A nanobody against a nuclear transport factor 2 family protein

The surface this nanobody covers lies on a nuclear transport factor 2 family protein from a Geodermatophilaceae bacterium. It runs from the N-terminal helix onto neighboring strands, and mixes acidic side chains with hydrophobic ones.

Target sequence: MSTPLDLIVAWHDAVRDRDLEAVAGLVHSDVEVGGPKGSGHGVDLIREWVQTSGIGLEIESFLQRGLTFVVGQEATWPDPDAAGGRTQPVAVASVFVVQGARISKILRFDEAEAALEAAGFRSTPN

Starting nanobody: EVQLVESGGGVVQPGGSLRLSCVASRILVSKRLMAWYRQTPGNQRDWLATIDKFGTTKYADSVKGRFTVSRDNAKNTVYLQMNSLRPEDTALYYCRDLVKSYWGQGTLVTVSS

Predicted structure:
């Protein structure tokens, strides 16, 4: 039986491996998917985004409150002019929500503070 | 190419303590989200604890207050201090690099008598 953290890690593995069936299989069919330019719903959106962006994501940290995670990540993208063919890593963050055995929400942010606000985490932790 | 080598397992009486070590090669534990898992026969591996690159630790409820994860960056080693051990803690213990999903070979802890 997979924990919520294990689902999030497996999703990152699937993105790294470009395994679009696994990316889709780890989320609900109506998964909420979002970035800086807005959000939508549906497994096809997350599959398309992973495929077309070429994004690589590596987990660095997480905060958890219930089934909601704020995950700190390093992002890279394809760059044919860069050594190794990818950009230098950029620190980003995402909100993940798990329901049952699947991810129901994946919201990407350029900064951890925006992810914390979106997740409803307090700016003064207690 | 990345290797994680666990050690420190053994046989201990209930109420006893052990410290497990995980020595890493080809990665820096200081820059990774590192985890400990354990597995009993016939079951999936269970997450126990993490330590992230900022030094923040998290624990599963089953071990909170009894187990402590830490690291020594100079030795590139992650530790699991296990106190107040119980027979149900008997398992094969694994170190894991969650960033790239690398696993060690495991070290056996037996709590008996």
């Amino acid at each position: 039986m997979s924990t919520p953290l294990d689902l999030i890690v497996a999703w990152h593995d699937a993105v790294r491996d470009r395994d679009l069936e696994a990316v889709a299989g780890l989320v609900h069919s109506d998964v909420e998917v979002g970035g800086p330019k807005g959000s939508g719903h549906g497994v096809d959106l997350i599959r398309e985004w992973v495929q077309t962006s070429g994004i690589g994501l590596e987990i660095e940290s997480f905060l958890q409150r219930g089934l909601t995670f704020v995950v700190g990540q390093e992002a890279t993208w394809p760059d044919p002019d860069a050594a190794g063919g990818r950009t230098q890593p950029v620190a980003v963050a995402s909100v993940f929500v798990v329901q049952g055995a699947r991810i129901s929400k994946i919201l990407r942010f350029d900064e951890a503070e925006a992810a914390l606000e979106a997740a409803g985490f307090r700016s003064t932790p207690n | 190419e990345v290797q994680l080598v666990e050690s420190g397992g053994g046989v201990v009486q209930p109420g006893g303590s052990l410290r497990l070590s995980c020595v890493a090669s080809r990665i820096l534990v200081s820059k990774r989200l590192m985890a400990w898992y354990r597995q009993t026969p016939g079951n999936q591996r269970d997450w126990l604890a993490t330590i992230d690159k900022f030094g923040t630790t998290k624990y599963a409820d089953s071990v909170k207050g009894r187990f402590t994860v830490s690291r020594d960056n100079a030795k590139n080693t992650v530790y699991l201090q296990m106190n107040s051990l119980r027979p149900e803690d008997t398992a094969l213990y694994y170190c894991r690099d969650l960033v790239k999903s690398y696993w060690g070979q495991g070290t056996l802890v037996t709590v008996s008598s």

Residues are numbered sequentially along each chain, without antibody numbering. All structures and effects come from a prediction model, and real binding may differ.

At the start, the binder's CDR2 lies along the target strand at E60, S61 and F62. CDR3 reaches target E58 and the helix residues V9, D13 and R16, while the framework meets target M1, L5 and D6. Every mutation is in the binder, and each variant is compared with the baseline, the best design so far.

I'd call K58W a heavy loss in predicted binding. Binder K58, in CDR2, rests against target F62. Tryptophan could in principle stack on that ring, but the variant has no reliable bound arrangement, so its contacts cannot be read. The rigid indole may be too bulky here.

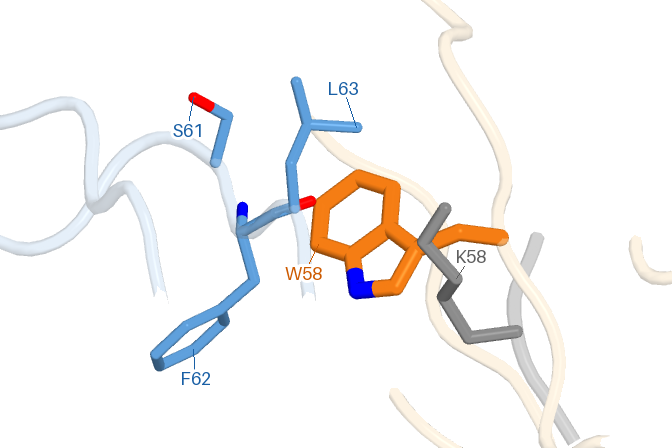
K58W beside target S61, F62 and L63, with the old side chain gray, the new one orange and target residues blue. Throughout, dashed lines are the polar contacts of just the one model drawn; the text counts only contacts that most of the models share.

Next comes L33K/K53L/K100R, predicted to bind far more loosely than the baseline. It puts a charge where CDR1's L33 touches target I59, removes the salt bridges from binder K53 to target E60 and E74, and reshapes the CDR3 partner of target E58. The model cannot place the variant confidently, and any of these changes could be responsible.

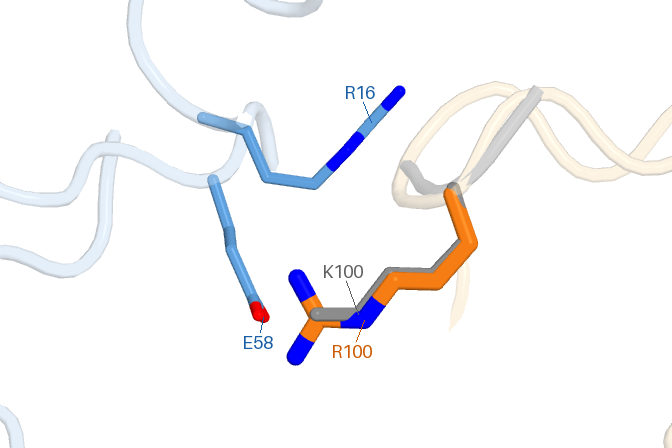
K100R with target R16 and E58.

With K58N, the binder is expected to bind more tightly. Asparagine keeps the contact with target F62 and adds a hydrogen bond to its backbone. A short amide seems well suited to reaching a strand's main chain without crowding it. N58 enters the baseline.

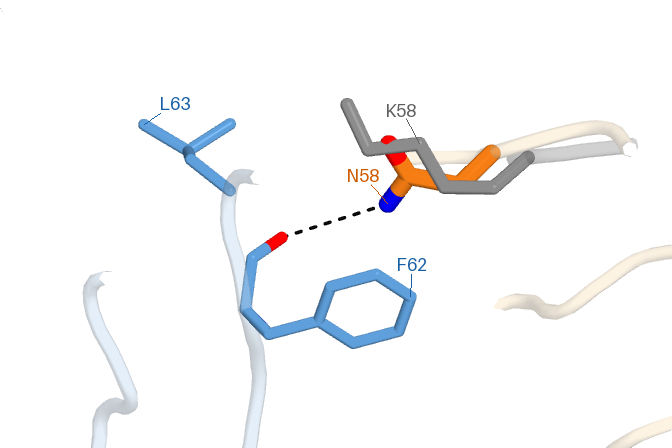
K58N with target F62 and L63.

T56I/N58Q/V99I compares much worse with the baseline in predicted binding. Binder T56 has no lasting contact to lose, but glutamine lengthens the amide that bonds to target F62. Isoleucine enlarges binder V99, which lies against target E58 and bonds through its backbone to target R16. Crowding is plausible, though no dependable complex emerges to show it.

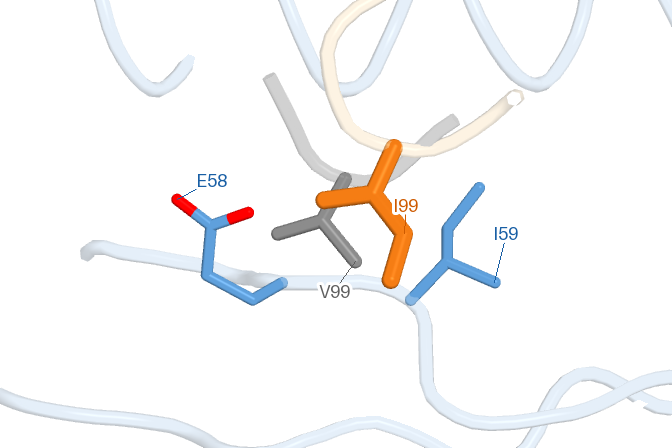
V99I with target E58 and I59.

For L33P/S101K, we'd expect much weaker binding than the baseline's. Binder L33 now lies across target I59, E60 and F62, and proline shortens it while restricting the backbone. In CDR3, lysine replaces the serine that hydrogen bonds to target D13. The placement becomes uncertain, and the two effects cannot be separated here.

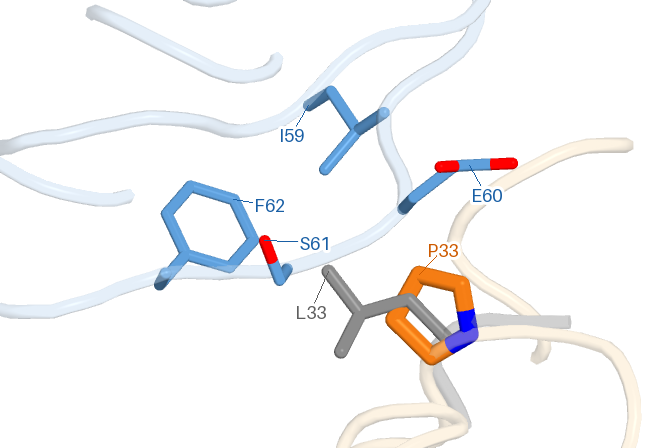
L33P with target I59, E60, S61 and F62.

With T50V/N58E, the modelled binder holds the target far less firmly. Both CDR2 positions touch target F62. Valine keeps threonine's shape but loses its hydroxyl, while glutamate cannot donate a hydrogen bond as asparagine does and brings negative charge toward an acidic strand. Those are possible causes only, since no convincing complex is found.

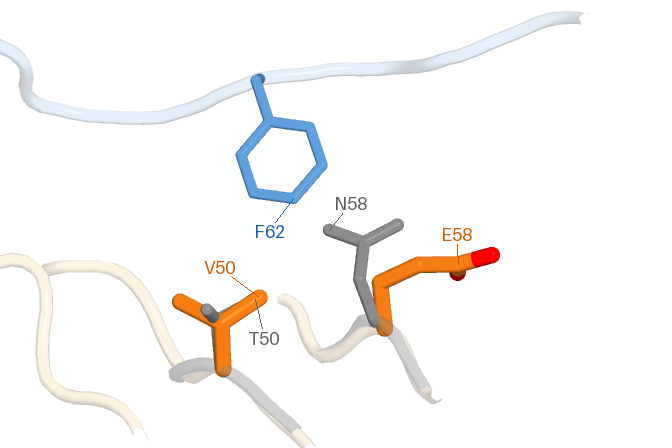
T50V/N58E around target F62.

I'd rate D52Y/K53Y a large setback for predicted binding. In CDR2, D52 sits against target S61 and K53 pairs with target E60 and E74. Adjacent tyrosines add considerable bulk and give up those salt bridges, which may be why the model finds no settled fit.

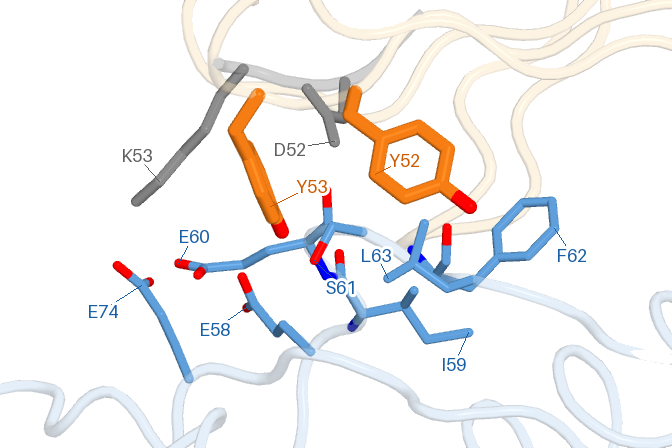
D52Y/K53Y with target E60, S61, F62 and E74.

The F54I/L98N variant is predicted to be a much looser binder. Binder F54 only grazes target E60 in this baseline, whereas L98 in CDR3 covers target V9. A polar amide is a poor match for valine, making L98N the likelier cause, but the mutations come together and the variant's contacts are unresolved.

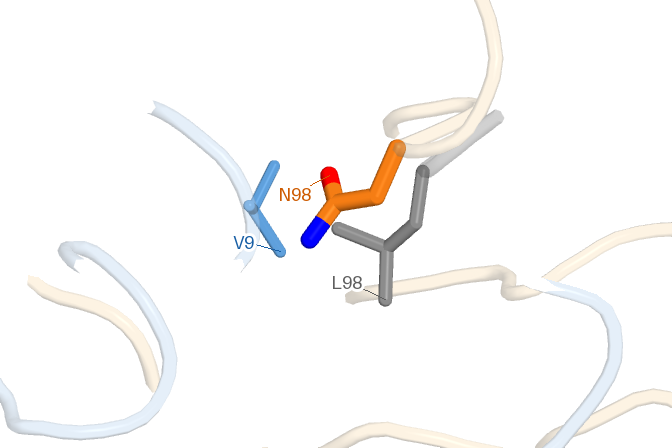
L98N with target V9.

With D52F/N58E, binding is expected to be far less tight. A large ring replaces the aspartate beside target S61, and glutamate again displaces the amide bonded to target F62. No trustworthy arrangement results. Both variants containing N58E fare badly, though neither tests it alone.

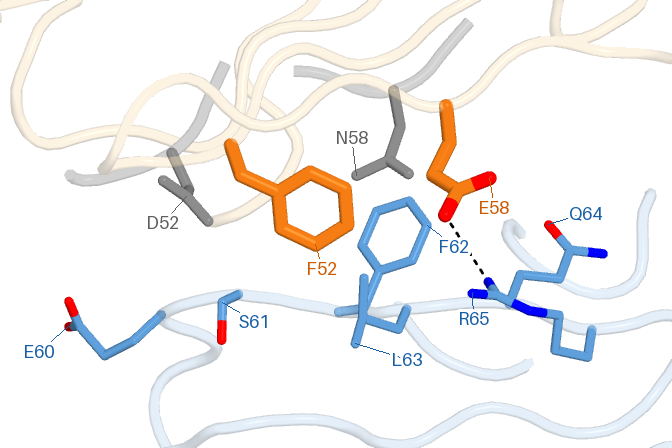
D52F/N58E along target E60 to R65.

L33P/D52T/F54Y falls far below the baseline in the prediction. It alters the binder's contacts with target I59 through F62 all at once, and leaves the binding geometry undetermined. Threonine is small, so bulk at binder position 52 is an unlikely explanation this time. The lost carboxylate or either accompanying mutation could matter.

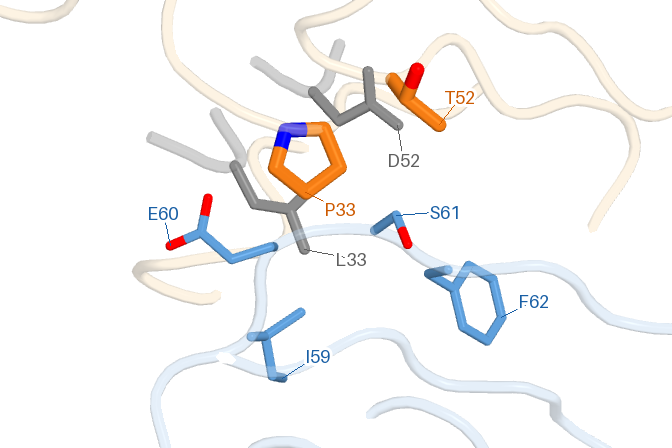
L33P/D52T with target I59, E60, S61 and F62.

For S101K alone, we'd expect binding to be much weaker. Lysine might seem a natural partner for target D13, to which the serine hydrogen bonds, yet the model loses any clear placement. Perhaps the long cation fits poorly so near target R16. This mutation could by itself account for the L33P/S101K result.

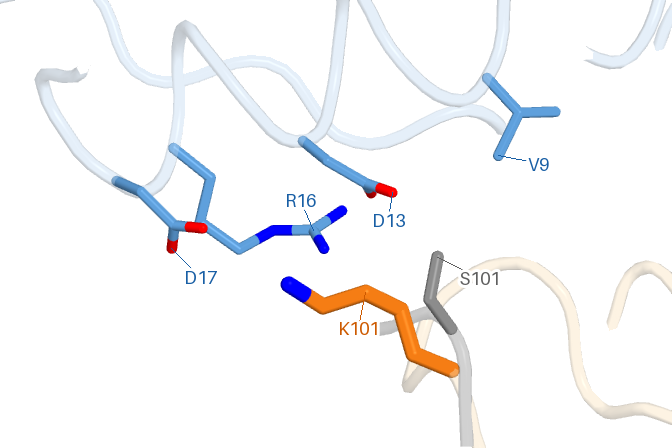
S101K with target V9, D13, R16 and D17.

With D52Y/K53R, the predicted hold on the target is far less firm. Arginine preserves the positive charge facing target E60 and E74, but there is still no credible complex. Suspicion falls on the tyrosine next to target S61, although arginine's different shape may contribute.

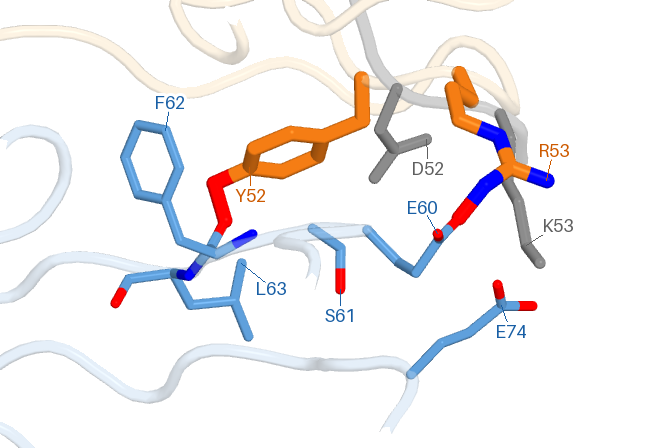
D52Y/K53R with target E60, S61, F62 and E74.

I'd call K31R/V99S a gain in predicted binding. Neither residue at CDR1 position 31 makes a steady contact in this comparison. Binder S99 gives up valine's contacts with target E58 and R16 and hydrogen bonds to the backbone of target I59. Elsewhere, binder R96 gains a salt bridge to target D13 and K100 settles against target E58, while N58 loses its bond to the F62 backbone. A small hydroxyl may let CDR3 sit better, though serine is not tested alone. Both mutations join the baseline.

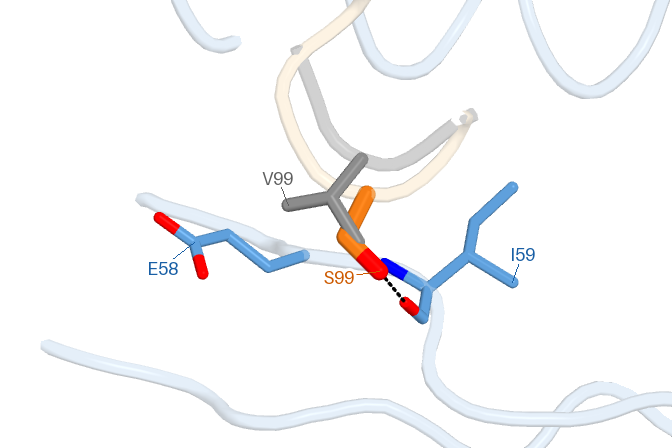
V99S with target E58 and I59.

The V29F/L33P/T50G variant is predicted to bind more tightly than this new baseline. CDR1 position 29 has no steady contact before or after. Binder P33 touches target I59 and E60, where leucine touched I59 and F62, and G50 retains only a glancing contact with target F62.

The framework contacts shift too. Binder D46 takes over from Q44 in bonding to the backbone of target M1, W47 gains contact with target T3 and D6, and S101 loses its bond to target D13. Smaller residues may let the nanobody reseat itself. Proline is evidently acceptable at 33 in this setting, and all three mutations are carried forward.

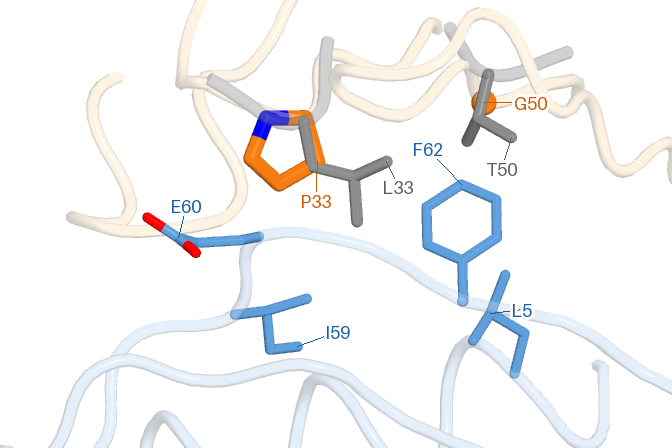
L33P/T50G with target L5, I59, E60 and F62.

With F54Y/T56G, the binder is expected to bind about as tightly. Tyrosine rests on target S61 just as phenylalanine does, and binder position 56 merely brushes target F62 either way. The contacts are essentially unchanged, and the baseline stays.

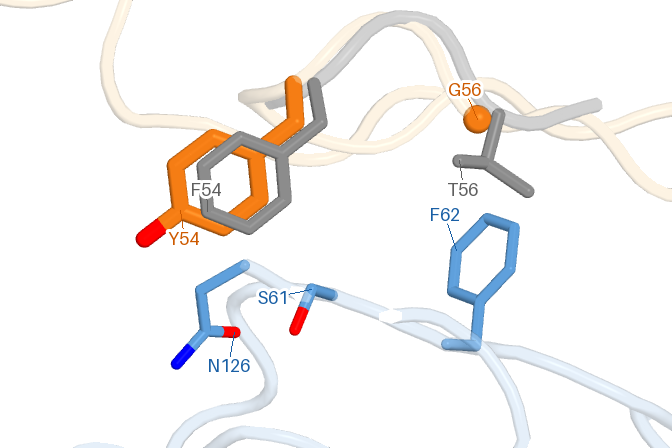
F54Y/T56G with target S61, F62 and N126.

P33I/F54Y/S99W compares far worse in predicted binding, with no reliable placement. Isoleucine replaces the proline against target I59 and E60, and tryptophan removes the hydroxyl bonded to the I59 backbone. Since F54Y is tolerated alongside T56G, added bulk at binder positions 33 and 99 is the likelier problem.

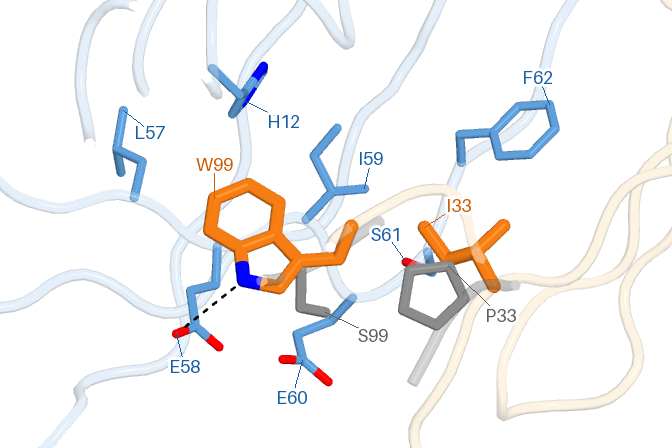
P33I/S99W along target L57 to F62.

For D52W/F54Y, we'd expect much weaker binding. Binder D52 by now touches target S61 and F62 and hydrogen bonds to the F62 backbone. Tryptophan probably disrupts that close fit, although the variant's own contacts cannot be established. Every variant replacing D52 does badly, always in company with another mutation.

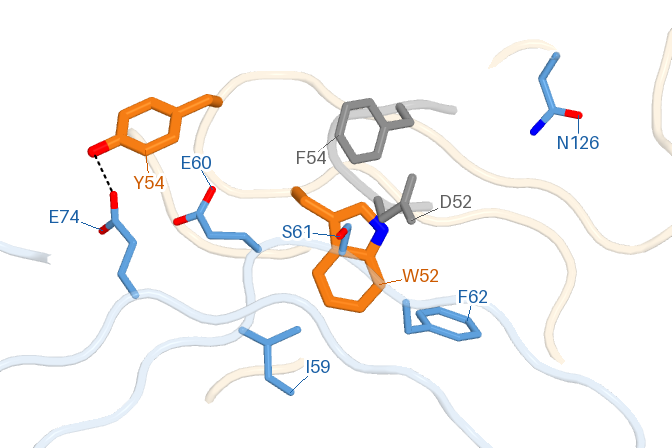
D52W/F54Y with target E60, S61, F62 and E74.

The best design overall carries V29F/K31R/L33P/T50G/K58N/V99S. It is predicted to bind far better than the starting nanobody, with moderate confidence in the interface.

Final sequence: EVQLVESGGGVVQPGGSLRLSCVASRILFSRRPMAWYRQTPGNQRDWLAGIDKFGTTNYADSVKGRFTVSRDNAKNTVYLQMNSLRPEDTALYYCRDLSKSYWGQGTLVTVSS

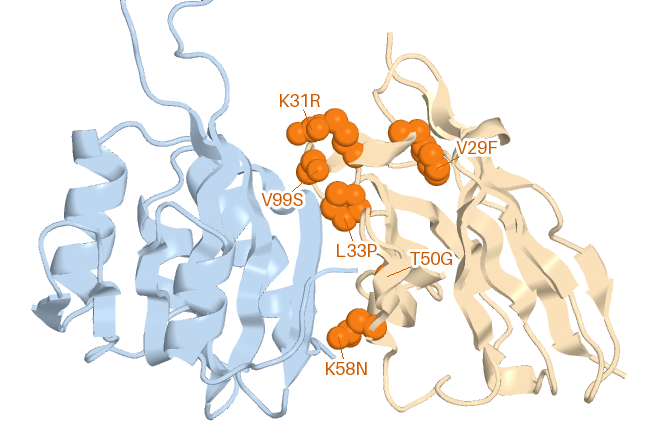
The final complex, with the target pale blue, the binder pale orange and side chains that differ from the start as orange spheres.

Along the target strand from E58 to Q64, the predictions favor compact polar side chains. Binder S99 and D52 bond to the backbone of target I59 and F62. Binder N58, the only gain isolated by a single mutation, ends up touching target L5 and F62 and bonding to Q64. Small residues at binder positions 33 and 50 work in combination, and position 54 accepts phenylalanine or tyrosine against target S61.

The target's acidic groups are met by positive ones. In the final model, binder R31 does reach target E60 and E74, K53 pairs with E60, K100 with E58, and R96 with D13, despite lying near the like charge of target R16. At the N-terminal helix, the favored design keeps hydrophobic L98 on target V9 and W47 on target T3, L5 and D6, with binder Y37 bonding to D6 and D46 to the M1 backbone.

The clearest things to avoid, according to the predictions, are tryptophan at binder position 58 and lysine at 101. Evidence from combined mutations also argues against replacing D52 or K53, putting glutamate at 58, enlarging position 99 or making 98 polar.